The starting design is an antibody Fv set against sulfite reductase from Desulfobacter sp., or possibly one domain of it. All structures and binding outcomes described here come from computation, not measurement.

Target: MPEVEFGGESFTVDEDGFIDSYDNWSDNWVNHVKGVEGIEELTDEHRLVIKILQEYYEKNGIAPMVRVLCKVTGFKLKHIYELFPSGPGKGACKMAGLPKPTGCV

Starting design: VH: DVQLQESGPGLVKPSQSLSLTCTVTGYSMIGASNWNWIRQFPGNELEWMGYIRNSGNTYYNPSLKSRISITRDTSKNQFFLQLNPVTTEDTATYYCAREGRATREFQYWGQGTLVTVSA VL: DIKMTQSPSLMSASPGEKVTMTCSASSSIHDVYWYQQKPRSSPKPWIYLTSYLASGVPARFSGSGSGTSYSLTISSMEAEDAATYYCQQSNNSLSTFGAGTKLEIK

A model of the two together, with the target as the first chain:
Amino acid sequence: MPEVEFGGESFTVDEDGFIDSYDNWSDNWVNHVKGVEGIEELTDEHRLVIKILQEYYEKNGIAPMVRVLCKVTGFKLKHIYELFPSGPGKGACKMAGLPKPTGCV
Amino acid sequence: DVQLQESGPGLVKPSQSLSLTCTVTGYSMIGASNWNWIRQFPGNELEWMGYIRNSGNTYYNPSLKSRISITRDTSKNQFFLQLNPVTTEDTATYYCAREGRATREFQYWGQGTLVTVSA
Amino acid sequence: DIKMTQSPSLMSASPGEKVTMTCSASSSIHDVYWYQQKPRSSPKPWIYLTSYLASGVPARFSGSGSGTSYSLTISSMEAEDAATYYCQQSNNSLSTFGAGTKLEIK
């Protein structure tokens, strides 16, 4: 199983770079994915998206559909891609520490 | 619905140890959240005391670092405060609180428990 | 440590009045958080990340600011808004609170 190291922390990831356990999520994980995504600065809008993803996942056991994410945040899908270049699945869900979604784009 | 409840003695003598328990229901403490102690003095000033993470890592207010210990028992879904030794200046209402993961606000607070430190 | 200074410590407003209270940080911070507390109750999250309303908070509330200067505004005062409001910051995992603004209804 691949490992990544950031900020003195080690993370086990799958072949697509998703963290193996949501419980291992930390600020260091966020900063690792920030670097992978090429994001210069994490803004309050990034943090809002991560919060909504994490809260939905904790309640429901799955990531929200993109339409739900957009409705709750008030962000259009285009804006989600501006925040997370790899999109809501491979970008935002990954940074939020959610498991690799099968239905996210 | 996440609920937090403080418990412990309401009266402690100076120079002794204050020990409190926070019991968490409606949410598992296994996740990587910050579990906080915050106190409110009789003049209504709020002071953040510290937190513990799932990893067991703790972060303390520097003003308290020589006297404070925060621990947890994830199997009981509880975390604990110890403040030793105490003085009458430690008289306060003590709250436990769960911090938002990415956004860091204190989302859920217990009802608070008054601890009086007096001879 | 970053000191948070709230102003004013006490204010009154009539129903329908616009209310603005301020929170200043001793050095630049990224965000401020606001809590509402009524007597004999624990503080409630009110505004997070400077400008986002917590769940259940009426739309007449707003937050703004950057750097060292932040504010909470009520566009039209209601009797239920009478409470004490605290600001808070948590740079570098160290949280500090302001001393509070007590808001009373006239």
């Amino acid at each position: 199983m691949p490992e990544v190291e950031f900020g003195g922390e080690s993370f086990t990831v799958d072949e697509d770079g998703f963290i193996d356990s949501y419980d291992n999520w930390s600020d260091n994980w966020v900063n690792h994915v920030k670097g992978v995504e090429g994001i210069e600065e994490l803004t309050d809008e990034h943090r809002l998206v991560i919060k909504i993803l994490q809260e939905y996942y904790e309640k429901n056991g799955i990531a929200p559909m993109v339409r739900v994410l957009c409705k709750v945040t008030g962000f259009k899908l285009k804006h989600i891609y501006e925040l997370f270049p790899s999109g809501p699945g491979k970008g935002a869900c990954k940074m939020a520490g959610l498991p690799k979604p099968t239905g996210c784009v | 619905d996440v609920q937090l409840q403080e418990s412990g003695p309401g009266l402690v003598k100076p120079s002794q140890s204050l020990s409190l328990t926070c019991t968490v229901t409606g949410y598992s403490m296994i996740g990587a959240s910050n579990w906080n102690w915050i106190r409110q003095f009789p003049g209504n000033e709020l002071e953040w005391m510290g937190y513990i993470r799932n990893s067991g890592n703790t972060y303390y207010n520097p003003s308290l670092k020589s006297r404070i210990s925060i621990t947890r028992d994830t199997s009981k879904n509880q975390f604990f405060l110890q403040l030793n030794p105490v003085t009458t200046e430690d008289t306060a209402t003590y709250y436990c609180a769960r911090e938002g993961r990415a956004t860091r606000e204190f989302q859920y607070w217990g009802q608070g428990t008054l601890v009086t430190v007096s001879a | 440590d970053i000191k948070m200074t709230q102003s004013p410590s006490l204010m009154s407003a009539s129903p329908g009045e616009k209310v603005t209270m301020t929170c200043s940080a001793s050095s630049s911070i990224h965000d401020v958080y606001w809590y509402q507390q009524k007597p004999r109750s624990s503080p409630k999250p009110w505004i997070y990340l400077t400008s986002y309303l917590a769940s259940g908070v009426p739309a007449r509330f707003s937050g703004s600011g950057s750097g060292t200067s932040y504010s909470l505004t009520i566009s039209s005062m209601e009797a239920e808004d009478a409470a004490t409001y605290y600001c808070q910051q948590s740079n570098n995992s160290l949280s500090t609170f302001g001393a509070g603004t007590k808001l009373e209804i006239k």

Residues are numbered sequentially along each chain, not by an antibody convention. The heavy-chain CDR-H3 loop lies along the target helix running from Asp44 to Glu58 and reaches across to target Tyr22 and Trp25. The light chain meets the Asp44 end of this helix, while CDR-H1 touches target Asp23 and Glu58. Each trial mutates the template, the best design so far, and is compared with it.

## Trial 1: heavy-chain E105Y, light-chain D31N

Heavy-chain Glu105, in CDR-H3, forms a salt bridge with target Lys51 but lies near Glu55. Light-chain Asp31, in CDR-L1, sits near the like-charged target Asp44. With both charges removed, the variant is expected to be a much weaker binder, and it has no reliable pose. Losing the salt bridge may outweigh any relief from repulsion.

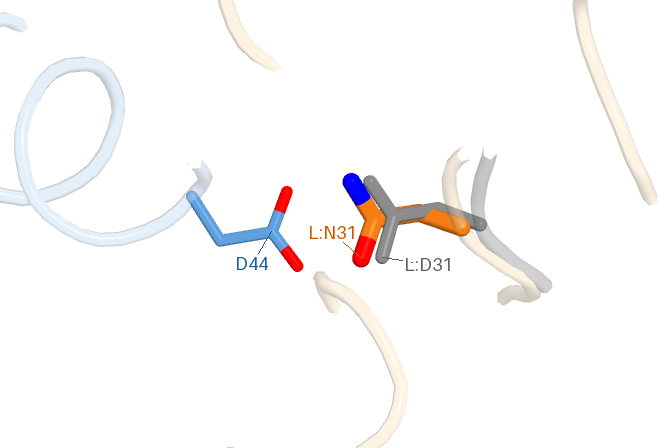
Light-chain D31N near target Asp44, overlaid on the template's pose, with the old side chain gray, the new one orange and the target's residues blue. Each close-up shows one of several predicted models, with close polar atoms joined by dashes; a bond that most other predictions lack is treated as absent in the text.

## Trial 2: heavy-chain R98L, light-chain L49F

Heavy-chain Arg98, at the base of CDR-H3, pairs with target Glu58, and light-chain Leu49, in CDR-L2, rests against target Asp44 and Arg47. The combination is computed to be strongly unfavorable. No dependable pose emerges; the lost charge pair, the bulkier ring or both could be responsible.

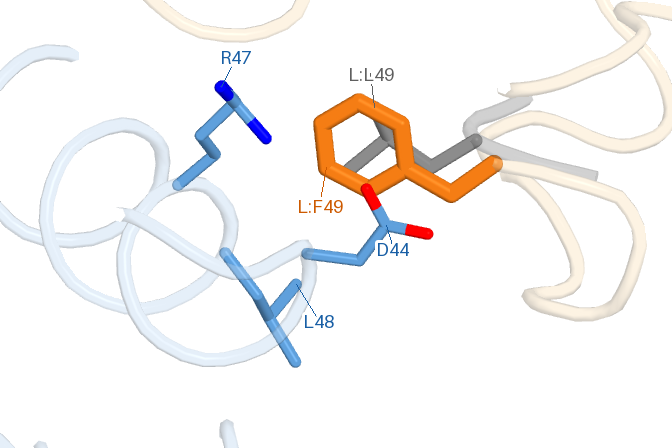
Light-chain L49F with target Asp44, Arg47 and Leu48.

## Trial 3: light-chain L49K

Lysine replaces the leucine lying against target Asp44 and Arg47. A much weaker binder is expected, with no clear placement on the target. Although lysine could pair with Asp44, it probably gives up nonpolar packing and brings positive charge too near Arg47.

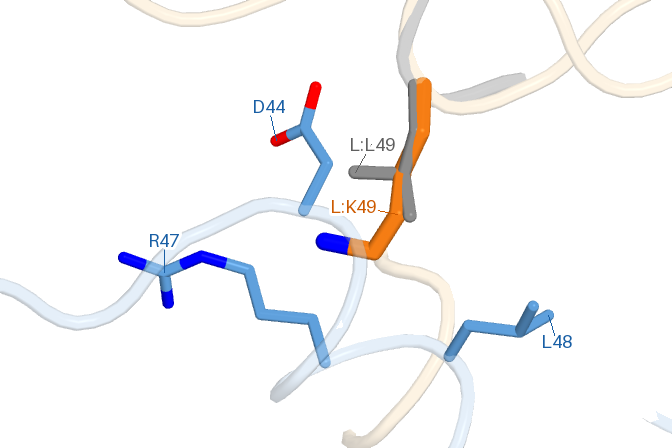
Light-chain L49K overlaid on the template's pose, beside target Asp44, Arg47 and Leu48.

## Trial 4: heavy-chain Q107H

Gln107, in CDR-H3, hydrogen-bonds to target Glu55. Histidine here is computed to be unfavorable. It only grazes Lys51 and Glu55, suggesting that the rigid ring cannot place a hydrogen-bond donor where the flexible amide does.

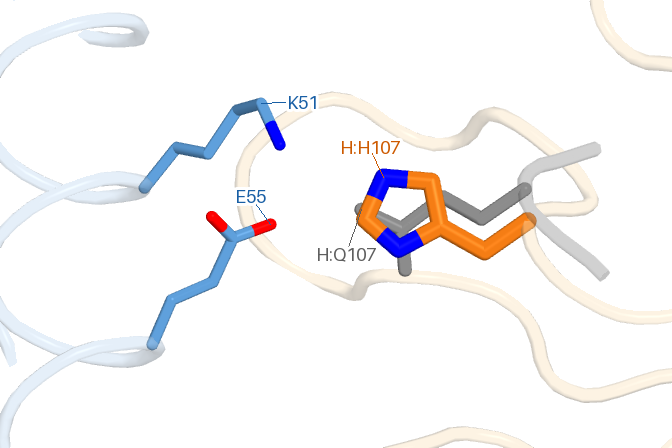
Heavy-chain Q107H with target Lys51 and Glu55.

## Trial 5: heavy-chain E105Y

This mutation, which removes the salt bridge to target Lys51, now appears alone. The variant is expected to be a far weaker binder and again lacks a reliable pose. E105Y is thus enough to account for trial 1, probably because Lys51 needs an acidic partner here or because the ring does not fit.

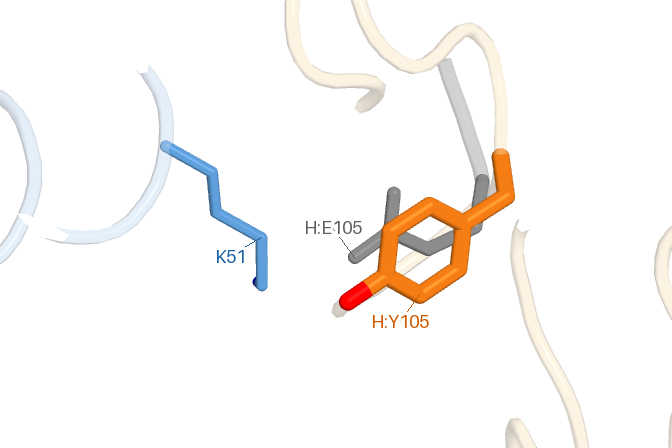
Heavy-chain E105Y overlaid on the template's pose, near target Lys51.

## Trial 6: heavy-chain T103P and R104S, light-chain Y48H

In CDR-H3, Thr103 lies against target Arg47 and Lys51, while Arg104 brushes Asp27. The light-chain framework residue Tyr48 covers target Leu48 and Lys51. Together the mutations are computed to be highly unfavorable, leaving the pose uncertain. Proline may distort the loop and histidine offers less nonpolar surface, but the effects cannot be separated.

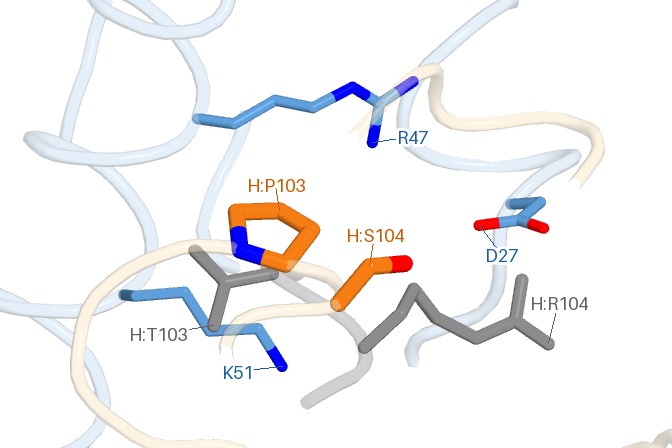
Heavy-chain T103P and R104S with target Asp27, Arg47 and Lys51.

## Trial 7: light-chain D31P

Proline replaces the aspartate that sits near target Asp44. The change is computed to be about neutral, and the template stays. Pro31 makes no lasting contact. Light-chain His30 now touches and hydrogen-bonds to Asp44, and the heavy-chain Ala102 backbone bonds to target Arg47, but light-chain Leu49 loses its packing on Arg47. The like-charge pairing apparently costs little.

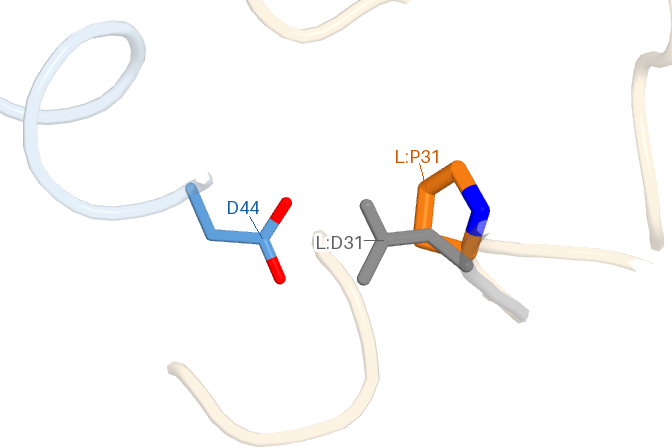
Light-chain D31P near target Asp44.

## Trial 8: heavy-chain S55K

Ser55, in CDR-H2, has no steady contact with the target. The lysine variant is expected to be a stronger binder and becomes the template. Lys55 just reaches Glu9, on a target strand. So light a touch explains little, but a long, positive side chain plausibly benefits from the acidic surface nearby.

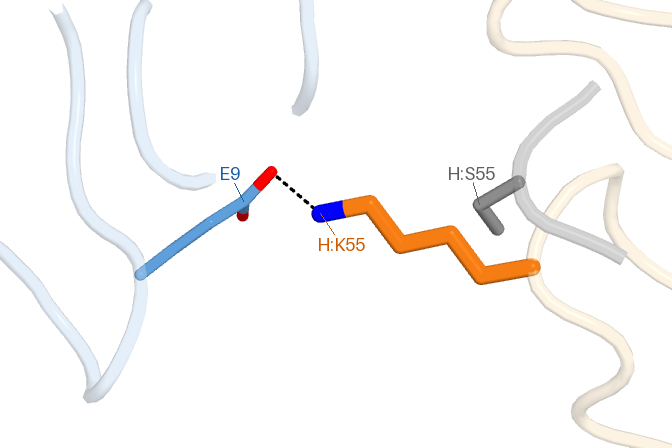
Heavy-chain S55K with target Glu9.

## Trial 9: heavy-chain A102E, light-chain L49R

In the new template, heavy-chain Ala102 in CDR-H3 sits against target Ile50 and Lys51, and light-chain Leu49 still meets Asp44 and Arg47. Charging both positions is computed to be very unfavorable, and no convincing pose results. Either mutation may spoil a nonpolar contact, with the arginine echoing the lysine of trial 3.

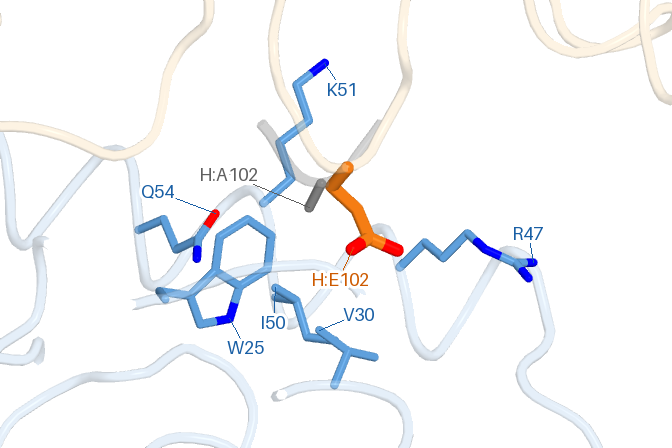
Heavy-chain A102E among target Trp25, Arg47, Ile50, Lys51 and Gln54.

## Trial 10: light-chain Y48Q

Glutamine replaces the ring covering target Leu48 and Lys51. The result is expected to be a much weaker binder. Gln48 touches and hydrogen-bonds to Lys51 but no longer covers Leu48. Packing appears elsewhere, including light-chain Leu49 on target Leu48 and heavy-chain Ala32 on target Trp25, yet this seemingly cannot replace the broad aromatic face.

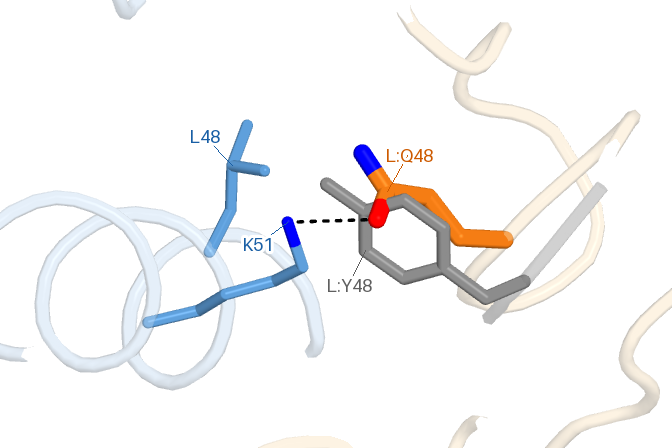
Light-chain Y48Q with target Leu48 and Lys51.

## Trial 11: heavy-chain R53Y and R98K, light-chain D31E

Heavy-chain Arg53, in CDR-H2, makes no steady contact, Arg98 now barely reaches target Glu58, and light-chain Asp31 remains near Asp44. This set is computed to be unfavorable. Tyr53 stays off the target, while Lys98 forms a salt bridge with Glu58. Glu31 forms one with target Arg47, though still near Asp44, and heavy-chain Asn54 bonds to the target Asp23 backbone. These apparent gains leave the outcome unexplained.

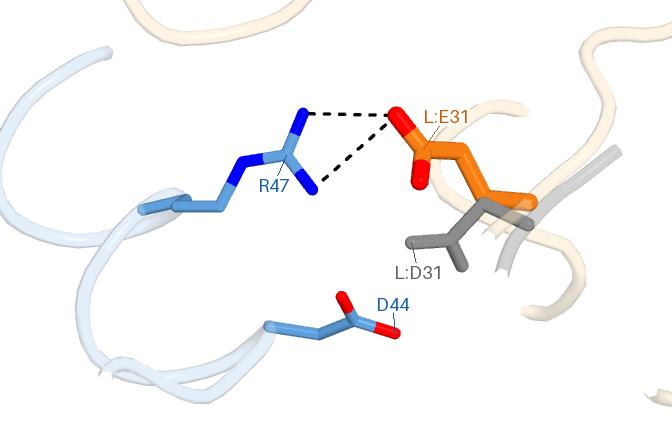
Light-chain D31E with target Asp44 and Arg47.

## Trial 12: heavy-chain R53W, light-chain Y48R

Heavy-chain Arg53 has no regular partner on the target, whereas light-chain Tyr48 lies over Leu48 and Lys51. A far weaker binder is expected, and its pose is unresolved. Arginine beside target Lys51 would trade aromatic packing for repulsion, although the tryptophan may also contribute.

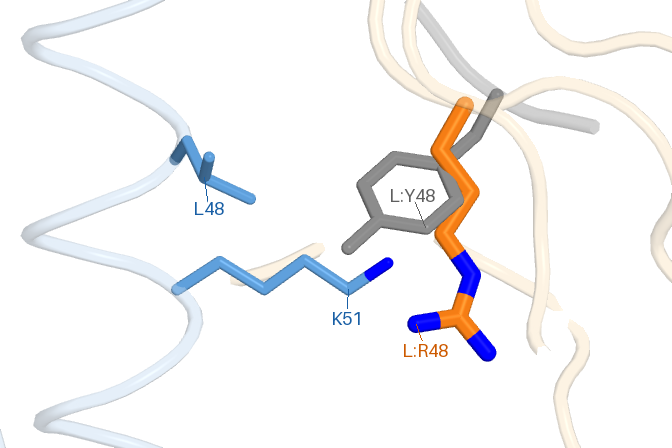
Light-chain Y48R with target Leu48 and Lys51.

## Trial 13: heavy-chain R101Y and A102P

Arg101, in CDR-H3, contacts target Tyr22 and Trp25 and hydrogen-bonds to the Tyr22 backbone; Ala102 touches Ile50 and Lys51. The pair of mutations is computed to be unfavorable. Tyr101 lies against Trp25 and Asp27, Pro102 against Trp25, Arg47 and Ile50, and heavy-chain Ala32 also meets Trp25. The lost Tyr22 contacts or a stiffened loop may offset this packing.

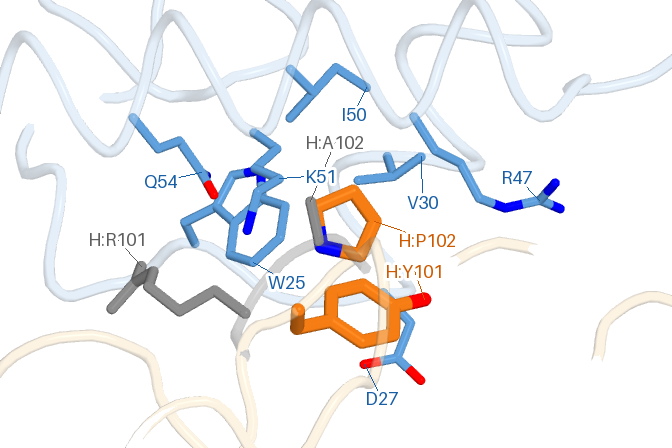
Heavy-chain R101Y and A102P with target Trp25, Asp27, Arg47, Ile50 and Lys51.

## Trial 14: heavy-chain R101V, light-chain Y48W

Valine shortens the heavy-chain residue reaching target Tyr22 and Trp25, and tryptophan enlarges the light-chain ring over Leu48 and Lys51. The variant is expected to be a much weaker binder, without a trustworthy pose. Valine may be too short or tryptophan too large; this trial cannot say which.

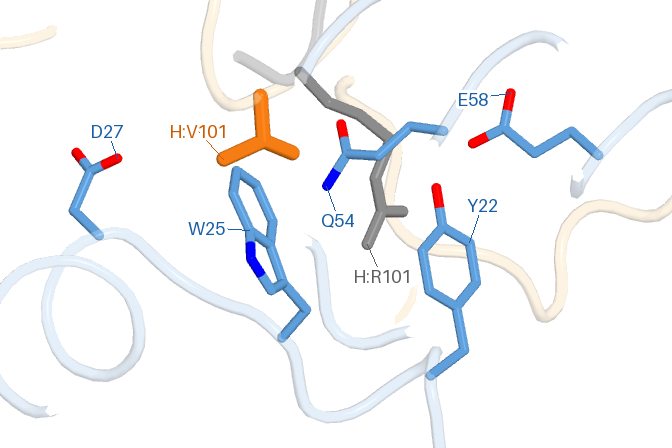
Heavy-chain R101V with target Tyr22, Trp25, Asp27, Gln54 and Glu58.

## Trial 15: heavy-chain A102D

Aspartate alone replaces the alanine against target Ile50 and Lys51. This is computed to be strongly unfavorable, and no reliable pose is found. Despite the basic residues nearby, the site probably buries its occupant against Ile50, where a carboxylate would pay heavily for shedding water.

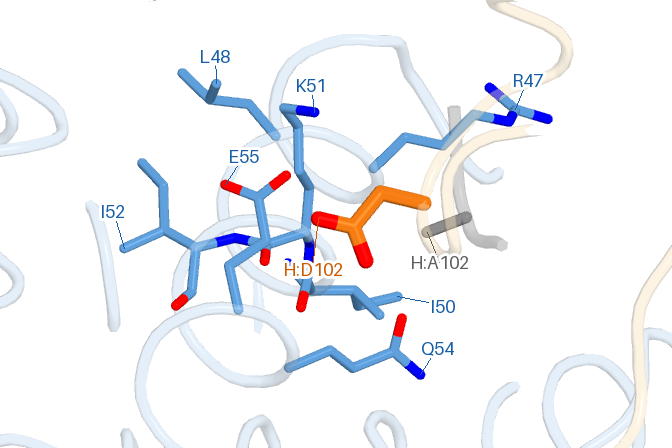
Heavy-chain A102D overlaid on the template's pose, near target Arg47, Ile50, Lys51 and Gln54.

## Trial 16: heavy-chain I30T and G100F

Ile30, in CDR-H1, grazes target Asp23, and Gly100, in CDR-H3, has no lasting contact. The double mutant is expected to be a stronger binder, and both mutations enter the template. Thr30 settles against Asp23, while Phe100 spreads over target Lys51, Gln54 and Glu55. Heavy-chain Gly31 and Asn54 bond to the Asp23 backbone, and Arg101 pairs with target Asp27, though Ala102 loses Lys51. Filling unused space along the helix plausibly helps, but neither mutation is tested alone.

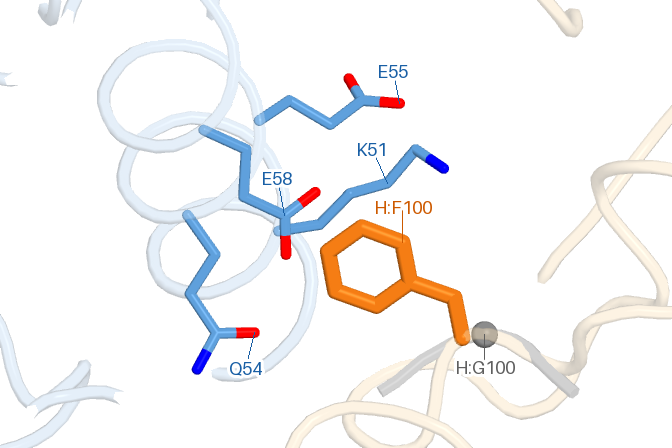
Heavy-chain G100F with target Lys51, Gln54, Glu55 and Glu58.

## Trial 17: heavy-chain A32P and A102V, light-chain Y52F

Heavy-chain Ala32, in CDR-H1, touches target Tyr22, and Ala102 now touches Trp25 and Ile50. Light-chain Tyr52, in CDR-L2, rests on target Leu48. The three mutations are computed to be favorable and are carried forward. Pro32 extends its contact to Trp25, Val102 to Arg47 and Lys51, and Phe52 to Asp44. Heavy-chain Thr30 trades packing for a hydrogen bond with Asp23, while Gly31 and Asn54 lose their bonds to its backbone. Fuller nonpolar packing is a likely explanation, though no single mutation can be credited.

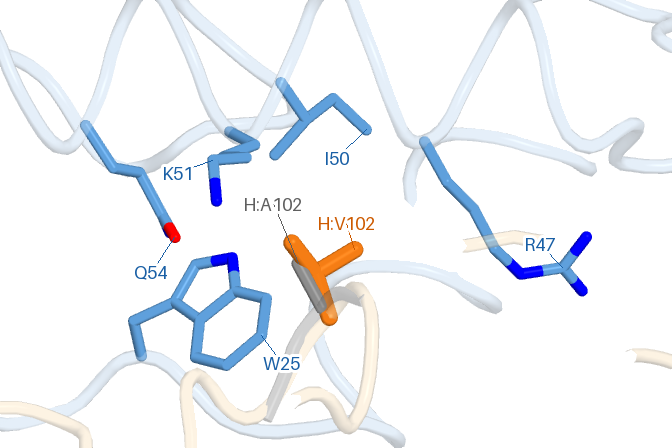
Heavy-chain A102V among target Trp25, Arg47, Ile50, Lys51 and Gln54.

## Trial 18: heavy-chain R53S, R101L and E105D

Arg53 brushes target Ser26, Arg101 lies on Trp25 and pairs with Asp27, and Glu105 pairs with Lys51. The variant is expected to bind about as well as the template, which is retained. Ser53 makes no steady contact, Leu101 keeps the Trp25 packing, and Asp105 keeps the salt bridge. This suggests that those two interactions matter more here than the pairing with Asp27.

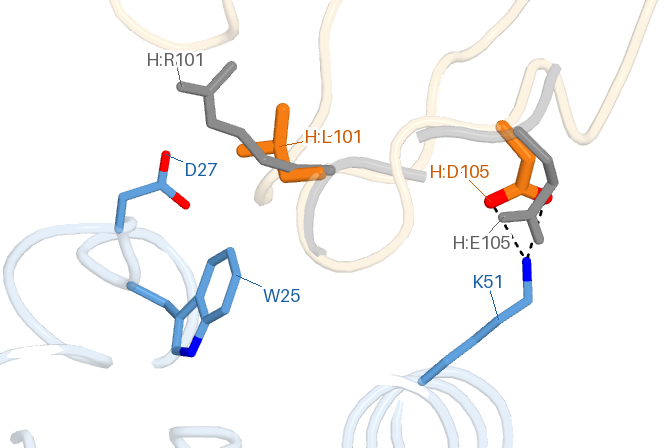
Heavy-chain R101L and E105D with target Trp25, Asp27 and Lys51.

## What the target wants

The best design is that of trial 17, combining heavy-chain I30T, A32P, S55K, G100F and A102V with light-chain Y52F. It has a confidently modelled interface and is expected to be a much stronger binder than the starting design.

Final design: VH: DVQLQESGPGLVKPSQSLSLTCTVTGYSMTGPSNWNWIRQFPGNELEWMGYIRNKGNTYYNPSLKSRISITRDTSKNQFFLQLNPVTTEDTATYYCAREFRVTREFQYWGQGTLVTVSA VL: DIKMTQSPSLMSASPGEKVTMTCSASSSIHDVYWYQQKPRSSPKPWIYLTSFLASGVPARFSGSGSGTSYSLTISSMEAEDAATYYCQQSNNSLSTFGAGTKLEIK

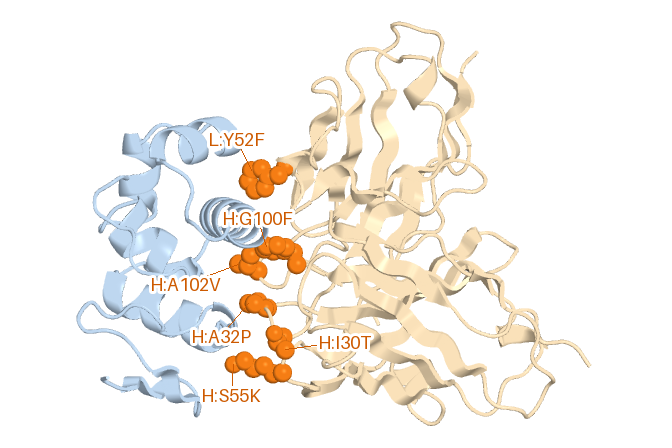
The final complex, with the target pale blue, the binder pale orange and the side chains that differ from the start as orange spheres.

The predictions favor nonpolar cover for the target helix and neighboring Trp25. Heavy-chain Phe100 lies along the helix, a compact, uncharged residue such as Val102 fits between Trp25 and Ile50, and Pro32 and a long side chain at position 101 also meet Trp25. Heavy-chain Thr103 and light-chain Tyr48, Leu49 and Phe52 cover the stretch from target Asp44 to Lys51.

Around this packing, they favor matched polar partners on the heavy chain: an acid at 105 for target Lys51, Gln107 for Glu55, Tyr27 and Arg98 for Glu58, Thr30 for Asp23, and Lys55, which in the final model pairs with Glu9 and bonds to the Asn24 backbone.

They disfavor an acid at heavy-chain 102, a positive charge at light-chain 49, tyrosine at heavy-chain 105 and histidine at 107. Light-chain Tyr48 is best left in place, since even a new hydrogen bond is not predicted to make up for losing its ring.